Scientist: An arginine stands out among the many acidic residues at this site on the SUKH-3 immunity protein, part of a toxin-antitoxin system in Allonocardiopsis opalescens.

The target is: MSTSSTAVDELMDVLVAGGLISAEGVRGCTGDEVARMLATNPSVDPPQEYIDFLRRPGRGAGRVLRGTSIFYPESLEAHDGAIELAEVDVPDFRVRDRFFIGHHQGDIHHFFEKDDPRPWAYVEGKDRSVVESDSMSGLLRMDVESLRERERAARDRRRS

The starting minibinder, of 93 residues, is: MSASRGSRLLARLREEFGLKLKAYRHGGQLVINAKFEELSPEEVAEVVVRALREILPDEEDLEIVAELGPDKVLVYVNAPVDYEEAREILRRL

Modelled complex:
Amino acid sequence: MSTSSTAVDELMDVLVAGGLISAEGVRGCTGDEVARMLATNPSVDPPQEYIDFLRRPGRGAGRVLRGTSIFYPESLEAHDGAIELAEVDVPDFRVRDRFFIGHHQGDIHHFFEKDDPRPWAYVEGKDRSVVESDSMSGLLRMDVESLRERERAARDRRRS
Amino acid sequence: MSASRGSRLLARLREEFGLKLKAYRHGGQLVINAKFEELSPEEVAEVVVRALREILPDEEDLEIVAELGPDKVLVYVNAPVDYEEAREILRRL
């Protein structure tokens, strides 16, 4: 048992142990699926933590980020979605040197800059993209906090 | 040539009132995101649904459901479409 755990693995293990998501809800990509996702932009290598994400919850993490189109196979369309954004809605939007991983309802586009481990987002209508978190696992953790808040609210409603 | 009524109404909303449409797949469904600033969500939903029914196959089990928000409407279609089909539907709207 000397296999080191990734930050993504550790987060998923905590969430399963704590009951926020079920073990069955954590669904990883196969090696072929990872290769297919990486092929959406072969000129940019995403950070290792994104690969770790694909392998562990790349096809689903229960309720975590479920409303966001960021899981395989929907993530395969992220690059083409960014191209369309640049062609139709935001002419100055840069697609080059970015690895797009998903979107939220077409309004927010998630990507990695080349050689940058931090997930970025572009919110349509804004004048620039912003860093969302220090890492892919950090991005997941942000949504976990939102889910915990919703679960507390739901528990309070059940007691009334 | 012969634009349908729903398509004509939708074109007016896009050209005169700044309605913006996007199409994507989520959870195996086609989703149309219609964003606006000073339009009635109910009217936007009605026009989008009408336009979609004009271009989608007339199937007995076709369900179209609108989720109304203050500055956008999400219209879900239970049609099994791939990404290219979703893009074509958006172009026809």
């Amino acid at each position: 048992m000397s296999t080191s755990s990734t930050a993504v693995d550790e987060l998923m293990d905590v969430l399963v142990a704590g009951g926020l998501i079920s073990a069955e809800g954590v669904r990883g990509c196969t090696g072929d699926e990872v290769a297919r996702m990486l092929a959406t932009n072969p000129s940019v290598d995403p950070p290792q933590e994104y690969i770790d994400f694909l392998r562990r919850p790349g096809r689903g993490a229960g309720r975590v980020l479920r409303g966001t189109s960021i899981f395989y196979p929907e993530s395969l369309e992220a690059h083409d979605g960014a191209i369309e954004l640049a062609e139709v809605d935001v002419p100055d939007f840069r697609v080059r040197d970015r690895f797009f991983i998903g979107h939220h309802q077409g309004d927010i586009h998630h990507f990695f800059e080349k050689d940058d481990p931090r997930p970025w987002a572009y919110v349509e209508g804004k004048d620039r993209s912003v860093v969302e978190s220090d890492s892919m696992s950090g991005l997941l953790r942000m949504d976990v906090e939102s889910l915990r808040e919703r679960e507390r609210a739901a528990r309070d409603r059940r007691r009334s | 040539m012969s634009a349908s009524r729903g398509s004509r109404l939708l074109a007016r909303l896009r050209e005169e009132f700044g309605l913006k449409l996007k199409a994507y797949r989520h959870g195996g469904q086609l989703v149309i995101n219609a964003k606006f600033e000073e339009l009635s969500p109910e009217e936007v939903a009605e026009v989008v649904v009408r336009a979609l029914r004009e271009i989608l196959p007339d199937e007995e089990d076709l369900e179209i459901v609108a989720e109304l928000g203050p500055d956008k409407v999400l219209v879900y279609v239970n049609a099994p479409v791939d990404y290219e089909e979703a893009r074509e539907i958006l172009r026809r709207l």

How do they meet?

Colleague: None of these binders has been made or assayed, so all structures and binding effects are predictions. The binder's strands lie against the target, from that arginine, R66, across to Q105, D107 and E124. A binder helix meets target E77, D80 and E84.

Scientist: What do G27→E and Y83→M do to the starting binder?

Colleague: The modelled interface improves, making this variant the incumbent. In a binder loop, E27 keeps glycine's backbone hydrogen bond to target E74 and adds packing and a salt bridge with target R66. On the helix, M83 still touches target E77 but loses D80. The new charge pair plausibly helps, though neither substitution is isolated.

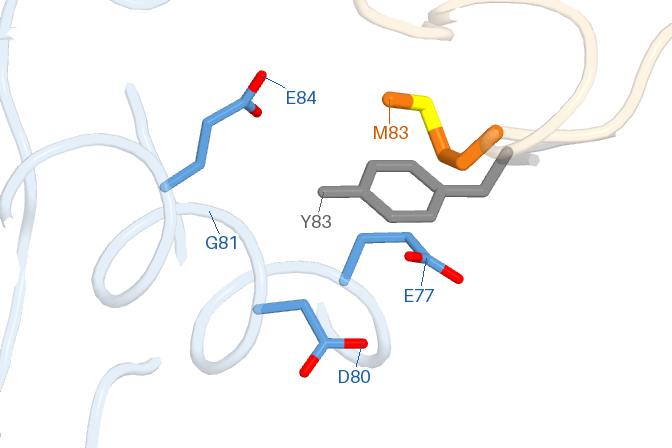
Y83→M beside target E77, D80 and E84, with the old side chain gray, the new one orange and target residues blue. Only one of the repeated predictions is pictured each time, with dashes for its possible hydrogen bonds; the text follows the consensus of the predictions, so the two can differ.

Scientist: Building on that, what about L74→E with R87→H?

Colleague: They are predicted to be severely damaging. Binder L74 rests against target Q105, and R87 pairs with target E84. The variant has no reliable placement, so losing those contacts is only a possible explanation.

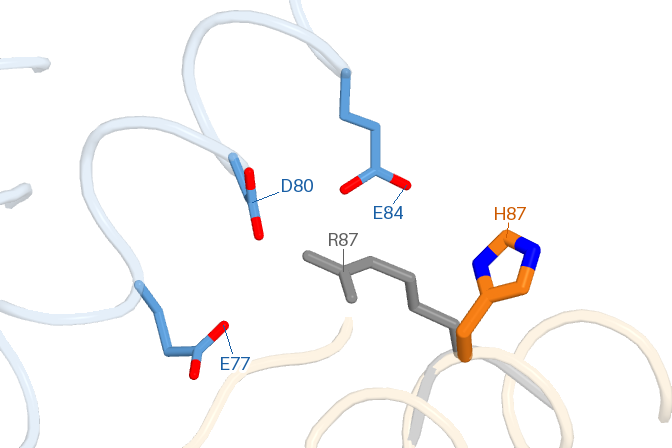
R87→H laid onto the earlier design's pose, near target E77, D80 and E84.

Scientist: And K72→R with M83→K?

Colleague: That is expected to reduce affinity. On its strand, K72 hydrogen bonds to target Q105 and pairs with D107, whereas arginine only grazes Q105, despite its equal charge. K83 also gives up methionine's contact with target E77.

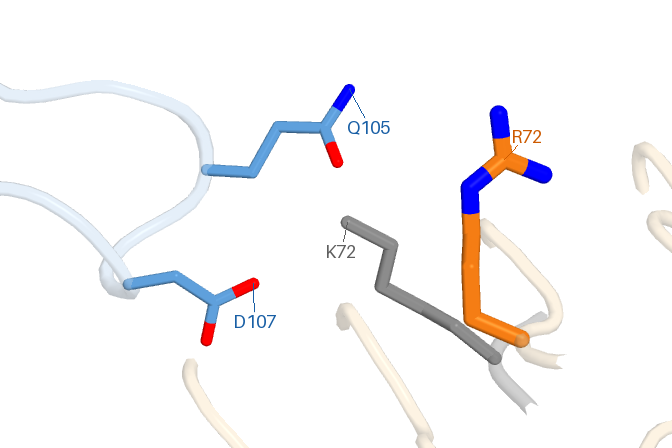
K72→R beside target Q105 and D107.

Scientist: How do E27→Q and L74→K fare?

Colleague: The modelled interface deteriorates sharply, and the binder's position becomes uncertain. Glutamine lacks the charge to pair with target R66, and lysine puts a charge where leucine meets target Q105. Either could contribute.

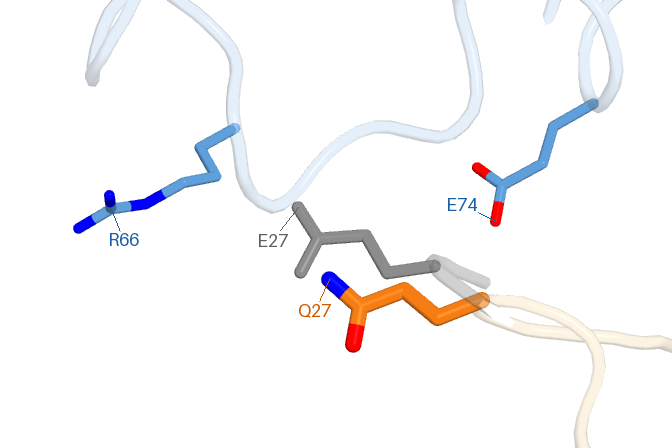
E27→Q with target R66 and E74.

Scientist: What about K22→R and Y24→F, on the binder's first strand?

Colleague: They are expected to hurt badly. R22 forms salt bridges with target D89 and E124 but loses lysine's hydrogen bond to the G106 backbone. F24 packs against target H103 and Q105 just as tyrosine does. Binder H26 and E27 lose some packing, but the contacts hardly explain so large a drop.

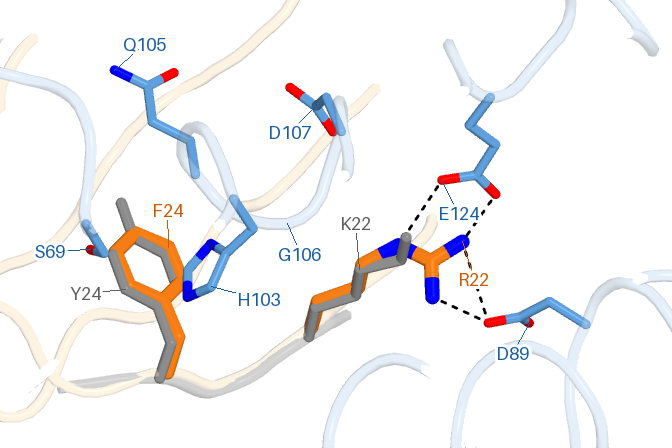
K22→R and Y24→F among target D89, H103, Q105, G106 and E124.

Scientist: Suppose the substitutions are H26→Y and K35→I.

Colleague: The pair is predicted to be damaging. On the first strand, H26 hydrogen bonds to target S69 and the R66 backbone, while the bulkier tyrosine bonds to the G67 backbone instead. On the second, I35 still touches target D107 but cannot keep lysine's salt bridge, and binder N33 loses its bond to D107 too.

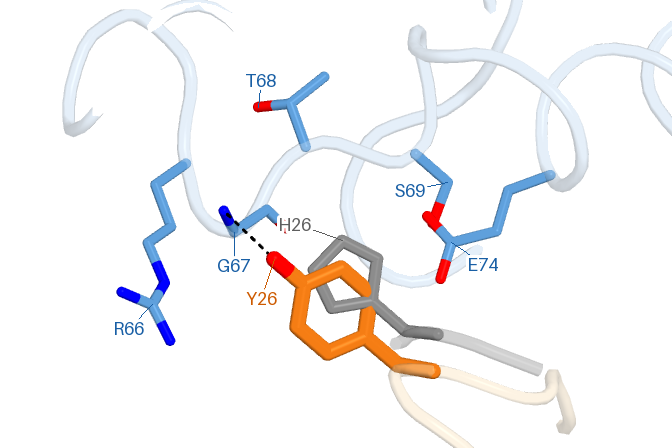
H26→Y beside target R66, G67, S69 and E74.

Scientist: What happens with E27→D and L74→A?

Colleague: Affinity is expected to fall steeply, with no dependable bound arrangement. Both side chains are shorter, so they may fail to reach target R66 and Q105, respectively.

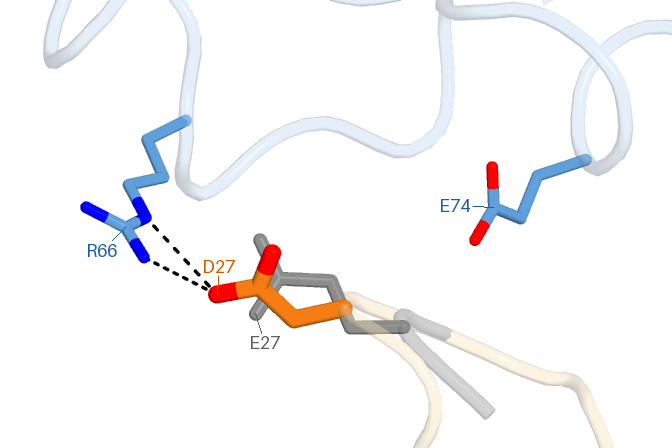
E27→D near target R66 and E74.

Scientist: And R25→I with E37→K?

Colleague: This variant is predicted to be advantageous and becomes the incumbent. Strand position 25 only brushes target S69 and E74 with either side chain, and loop position 37 has no lasting target contact before or after. The contacts leave the gain unexplained.

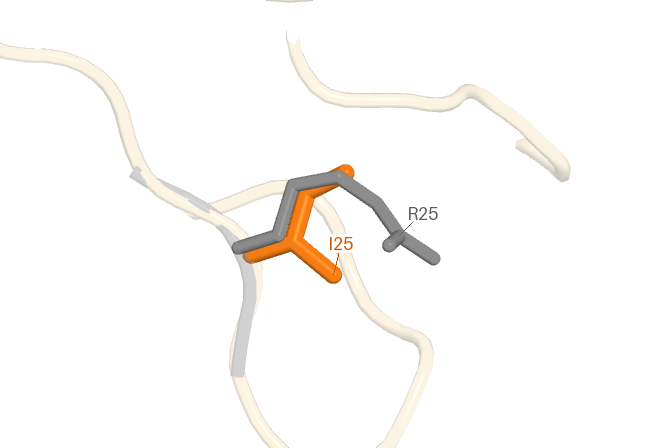
R25→I, with no target residue close enough to be drawn.

Scientist: From there, what do H26→E and M83→R do?

Colleague: They are expected to reduce affinity greatly. E26 loses histidine's hydrogen bonds and scarcely reaches target G67 and E74, perhaps repelled by the latter. Binder E27 also loses its hold on target R66. A new salt bridge from R83 to target E84 does not compensate.

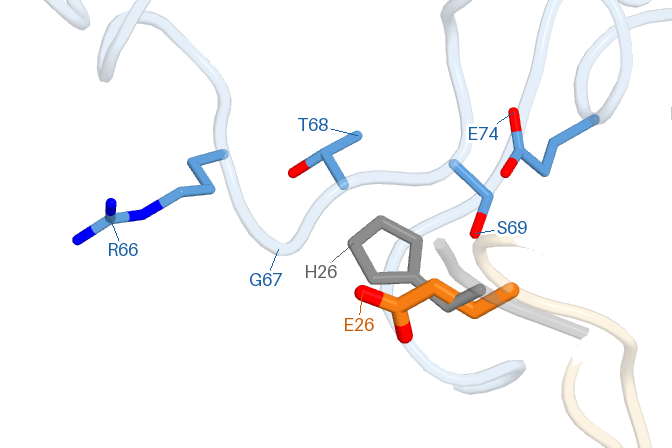
H26→E beside target R66, G67, S69 and E74.

Scientist: How about I25→V with K35→N?

Colleague: They are predicted to be tolerated, with essentially no change, so the incumbent stays. V25 is as peripheral as isoleucine. N35 replaces the salt bridge to target D107 with a hydrogen bond, while binder K22 switches from target D89 to D107, possibly making up the difference.

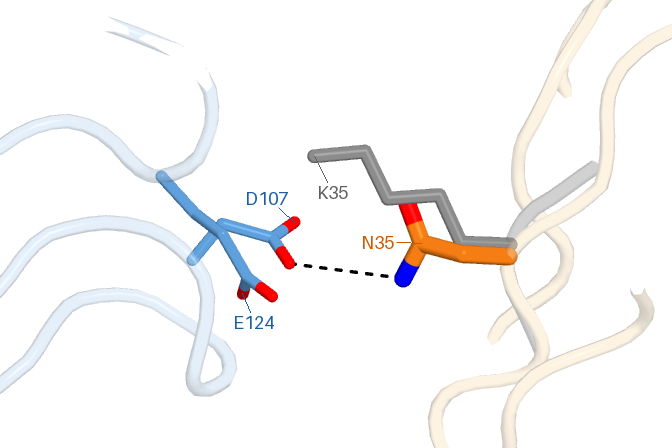
K35→N with target D107 and E124.

Scientist: What of H26→R with M83→R?

Colleague: The modelled interface deteriorates markedly. R26 gains a salt bridge to target E74, and R83 gains one to target D80. However, histidine's hydrogen bond to target S69 and much of its packing disappear, which suggests that fit matters more here than complementary charge.

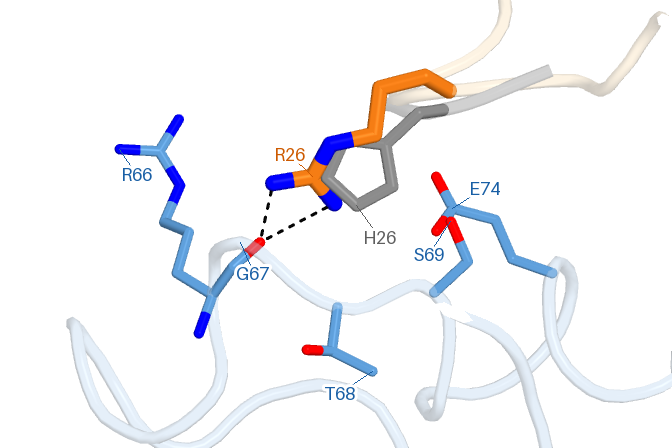
H26→R among target R66, G67, S69 and E74.

Scientist: And K22→I with L74→P?

Colleague: That is expected to hurt severely, and the binder cannot be placed with confidence. Isoleucine cannot reproduce lysine's salt bridges to target D89 and E124. Proline removes the leucine next to target Q105 and may distort the binder's strand.

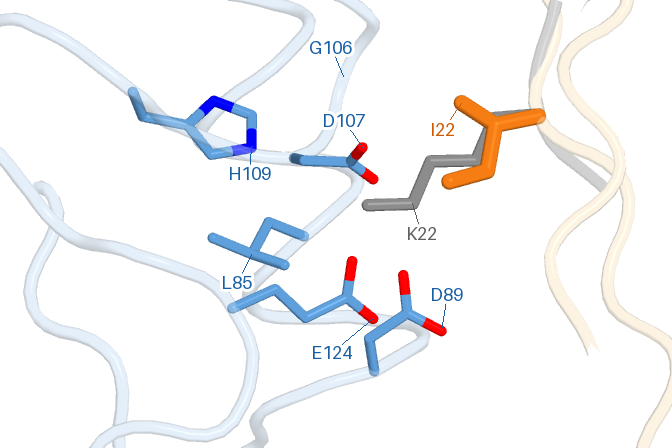
K22→I laid onto the earlier design's pose, near target D89, G106 and E124.

Scientist: What follows from K22→H and E27→R?

Colleague: Predicted affinity falls. H22 hydrogen bonds to target G106 and E124 but lacks lysine's salt bridges. Binder R27 keeps its backbone bond to target E74, yet brings positive charge close to R66 and the target's own R27, probably causing repulsion. Binder K20 picks up target E124 without rescuing the variant.

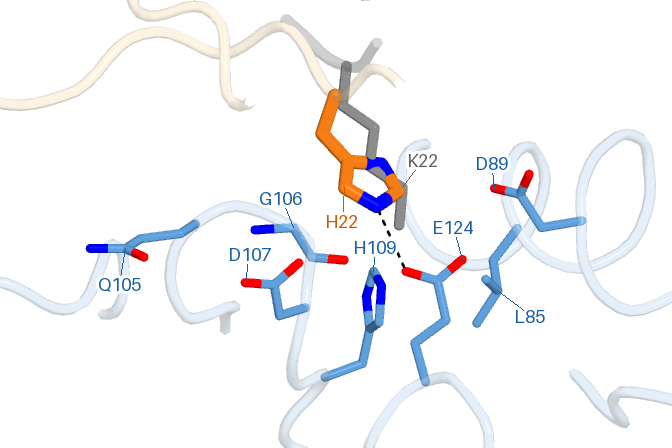
K22→H beside target D89, G106 and E124.

Scientist: How does H26→Y do alongside K35→E?

Colleague: The combination is expected to hurt. Tyrosine again trades histidine's network for contact with target G67. E35 puts a negative charge beside target D107, likely turning attraction into repulsion, although binder K22 shifts from target D89 to D107.

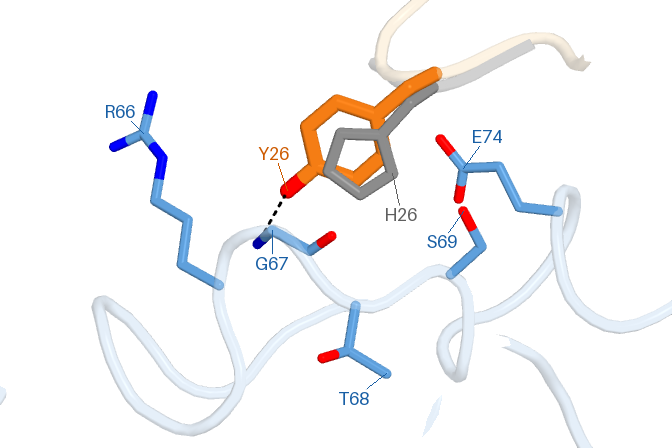
H26→Y with target R66, G67, T68, S69 and E74.

Scientist: And K35→R with L74→Q?

Colleague: The modelled interface deteriorates greatly. R35 retains the salt bridge to target D107 but loses the packing, and Q74 barely reaches target Q105. Looser contact along this stretch may be the cause.

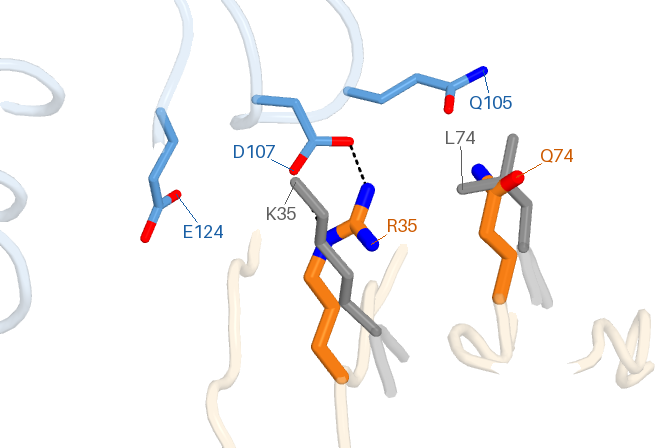
K35→R and L74→Q near target Q105, D107 and E124.

Scientist: What if L74→Q comes with K20→L?

Colleague: That is predicted to be highly damaging. On the first strand, K20 only skims target D89 and E124, and leucine there makes no steady contact. Q74 does pack against target Q105 here, while binder E27 loses packing with target R66. Merely touching Q105 may not replace what leucine provides.

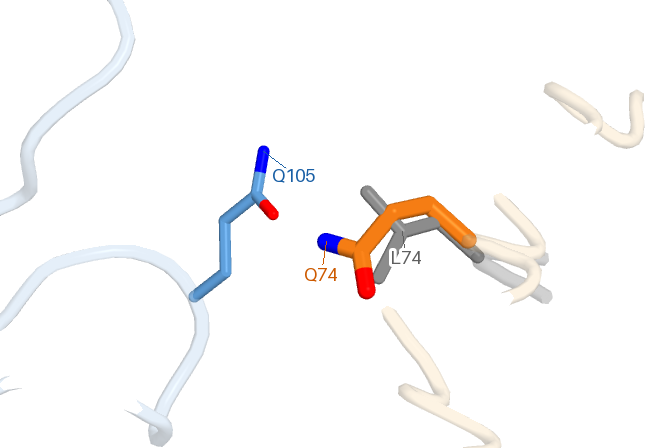
L74→Q beside target Q105.

Scientist: What about N33→A with L74→E?

Colleague: A large loss of affinity is expected, and no trustworthy pose emerges. Alanine cannot make the side-chain hydrogen bonds that N33, on the second strand, offers target D107 and the Q105 backbone. Glutamate meanwhile replaces a nonpolar contact with a charge facing an already acidic site.

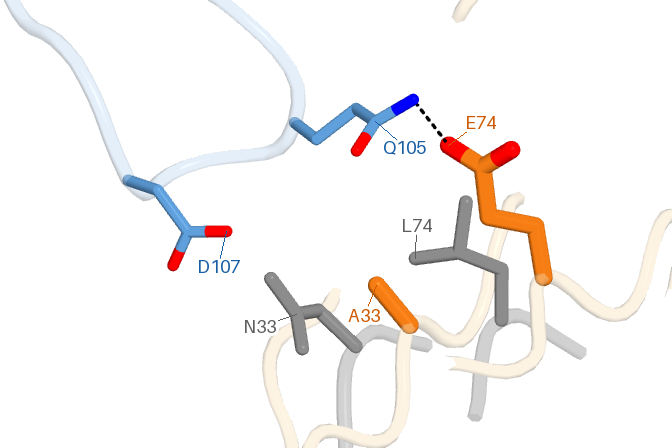
N33→A and L74→E with target Q105 and D107.

Scientist: Which design is best overall?

Colleague: The incumbent carrying R25→I, G27→E, E37→K and Y83→M. Its interface is confidently predicted and is modelled as far better than the starting one.

Its sequence is: MSASRGSRLLARLREEFGLKLKAYIHEGQLVINAKFKELSPEEVAEVVVRALREILPDEEDLEIVAELGPDKVLVYVNAPVDMEEAREILRRL

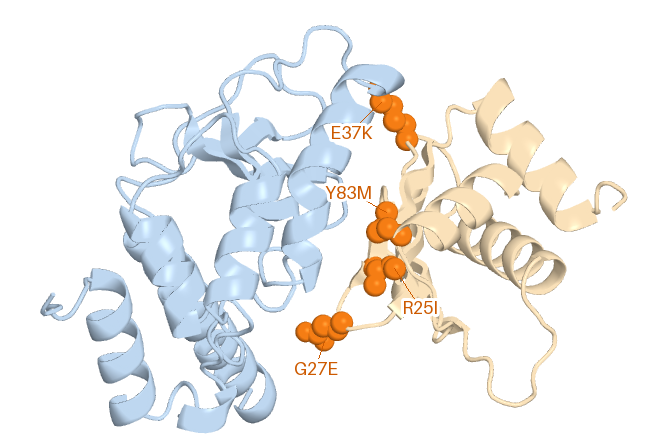
The final complex, with the target pale blue, the binder pale orange and side chains that differ from the start as orange spheres.

Scientist: So what does this target want from a binder?

Colleague: The substitutions come in pairs, so individual preferences are inferences. The predictions favor lysine at binder position 22 for target D89, E124 and G106, and lysine at 72 for target Q105 and D107. Binder N33 and K35 also engage D107, with asparagine apparently tolerated at 35. Binder Y24 lays an aromatic ring against target H103 and Q105, while M83 and R87 meet target E77.

At the target's arginine-bearing loop, the predictions favor a compact, hydrogen-bonding histidine at binder position 26 and a glutamate at 27 to reach R66. They also favor keeping the nonpolar leucine at binder position 74, since every variant replacing it fares far worse. They argue against like charges beside target R66 or D107, and against assuming that arginine can stand in for lysine or that a new salt bridge repays lost hydrogen bonds and packing.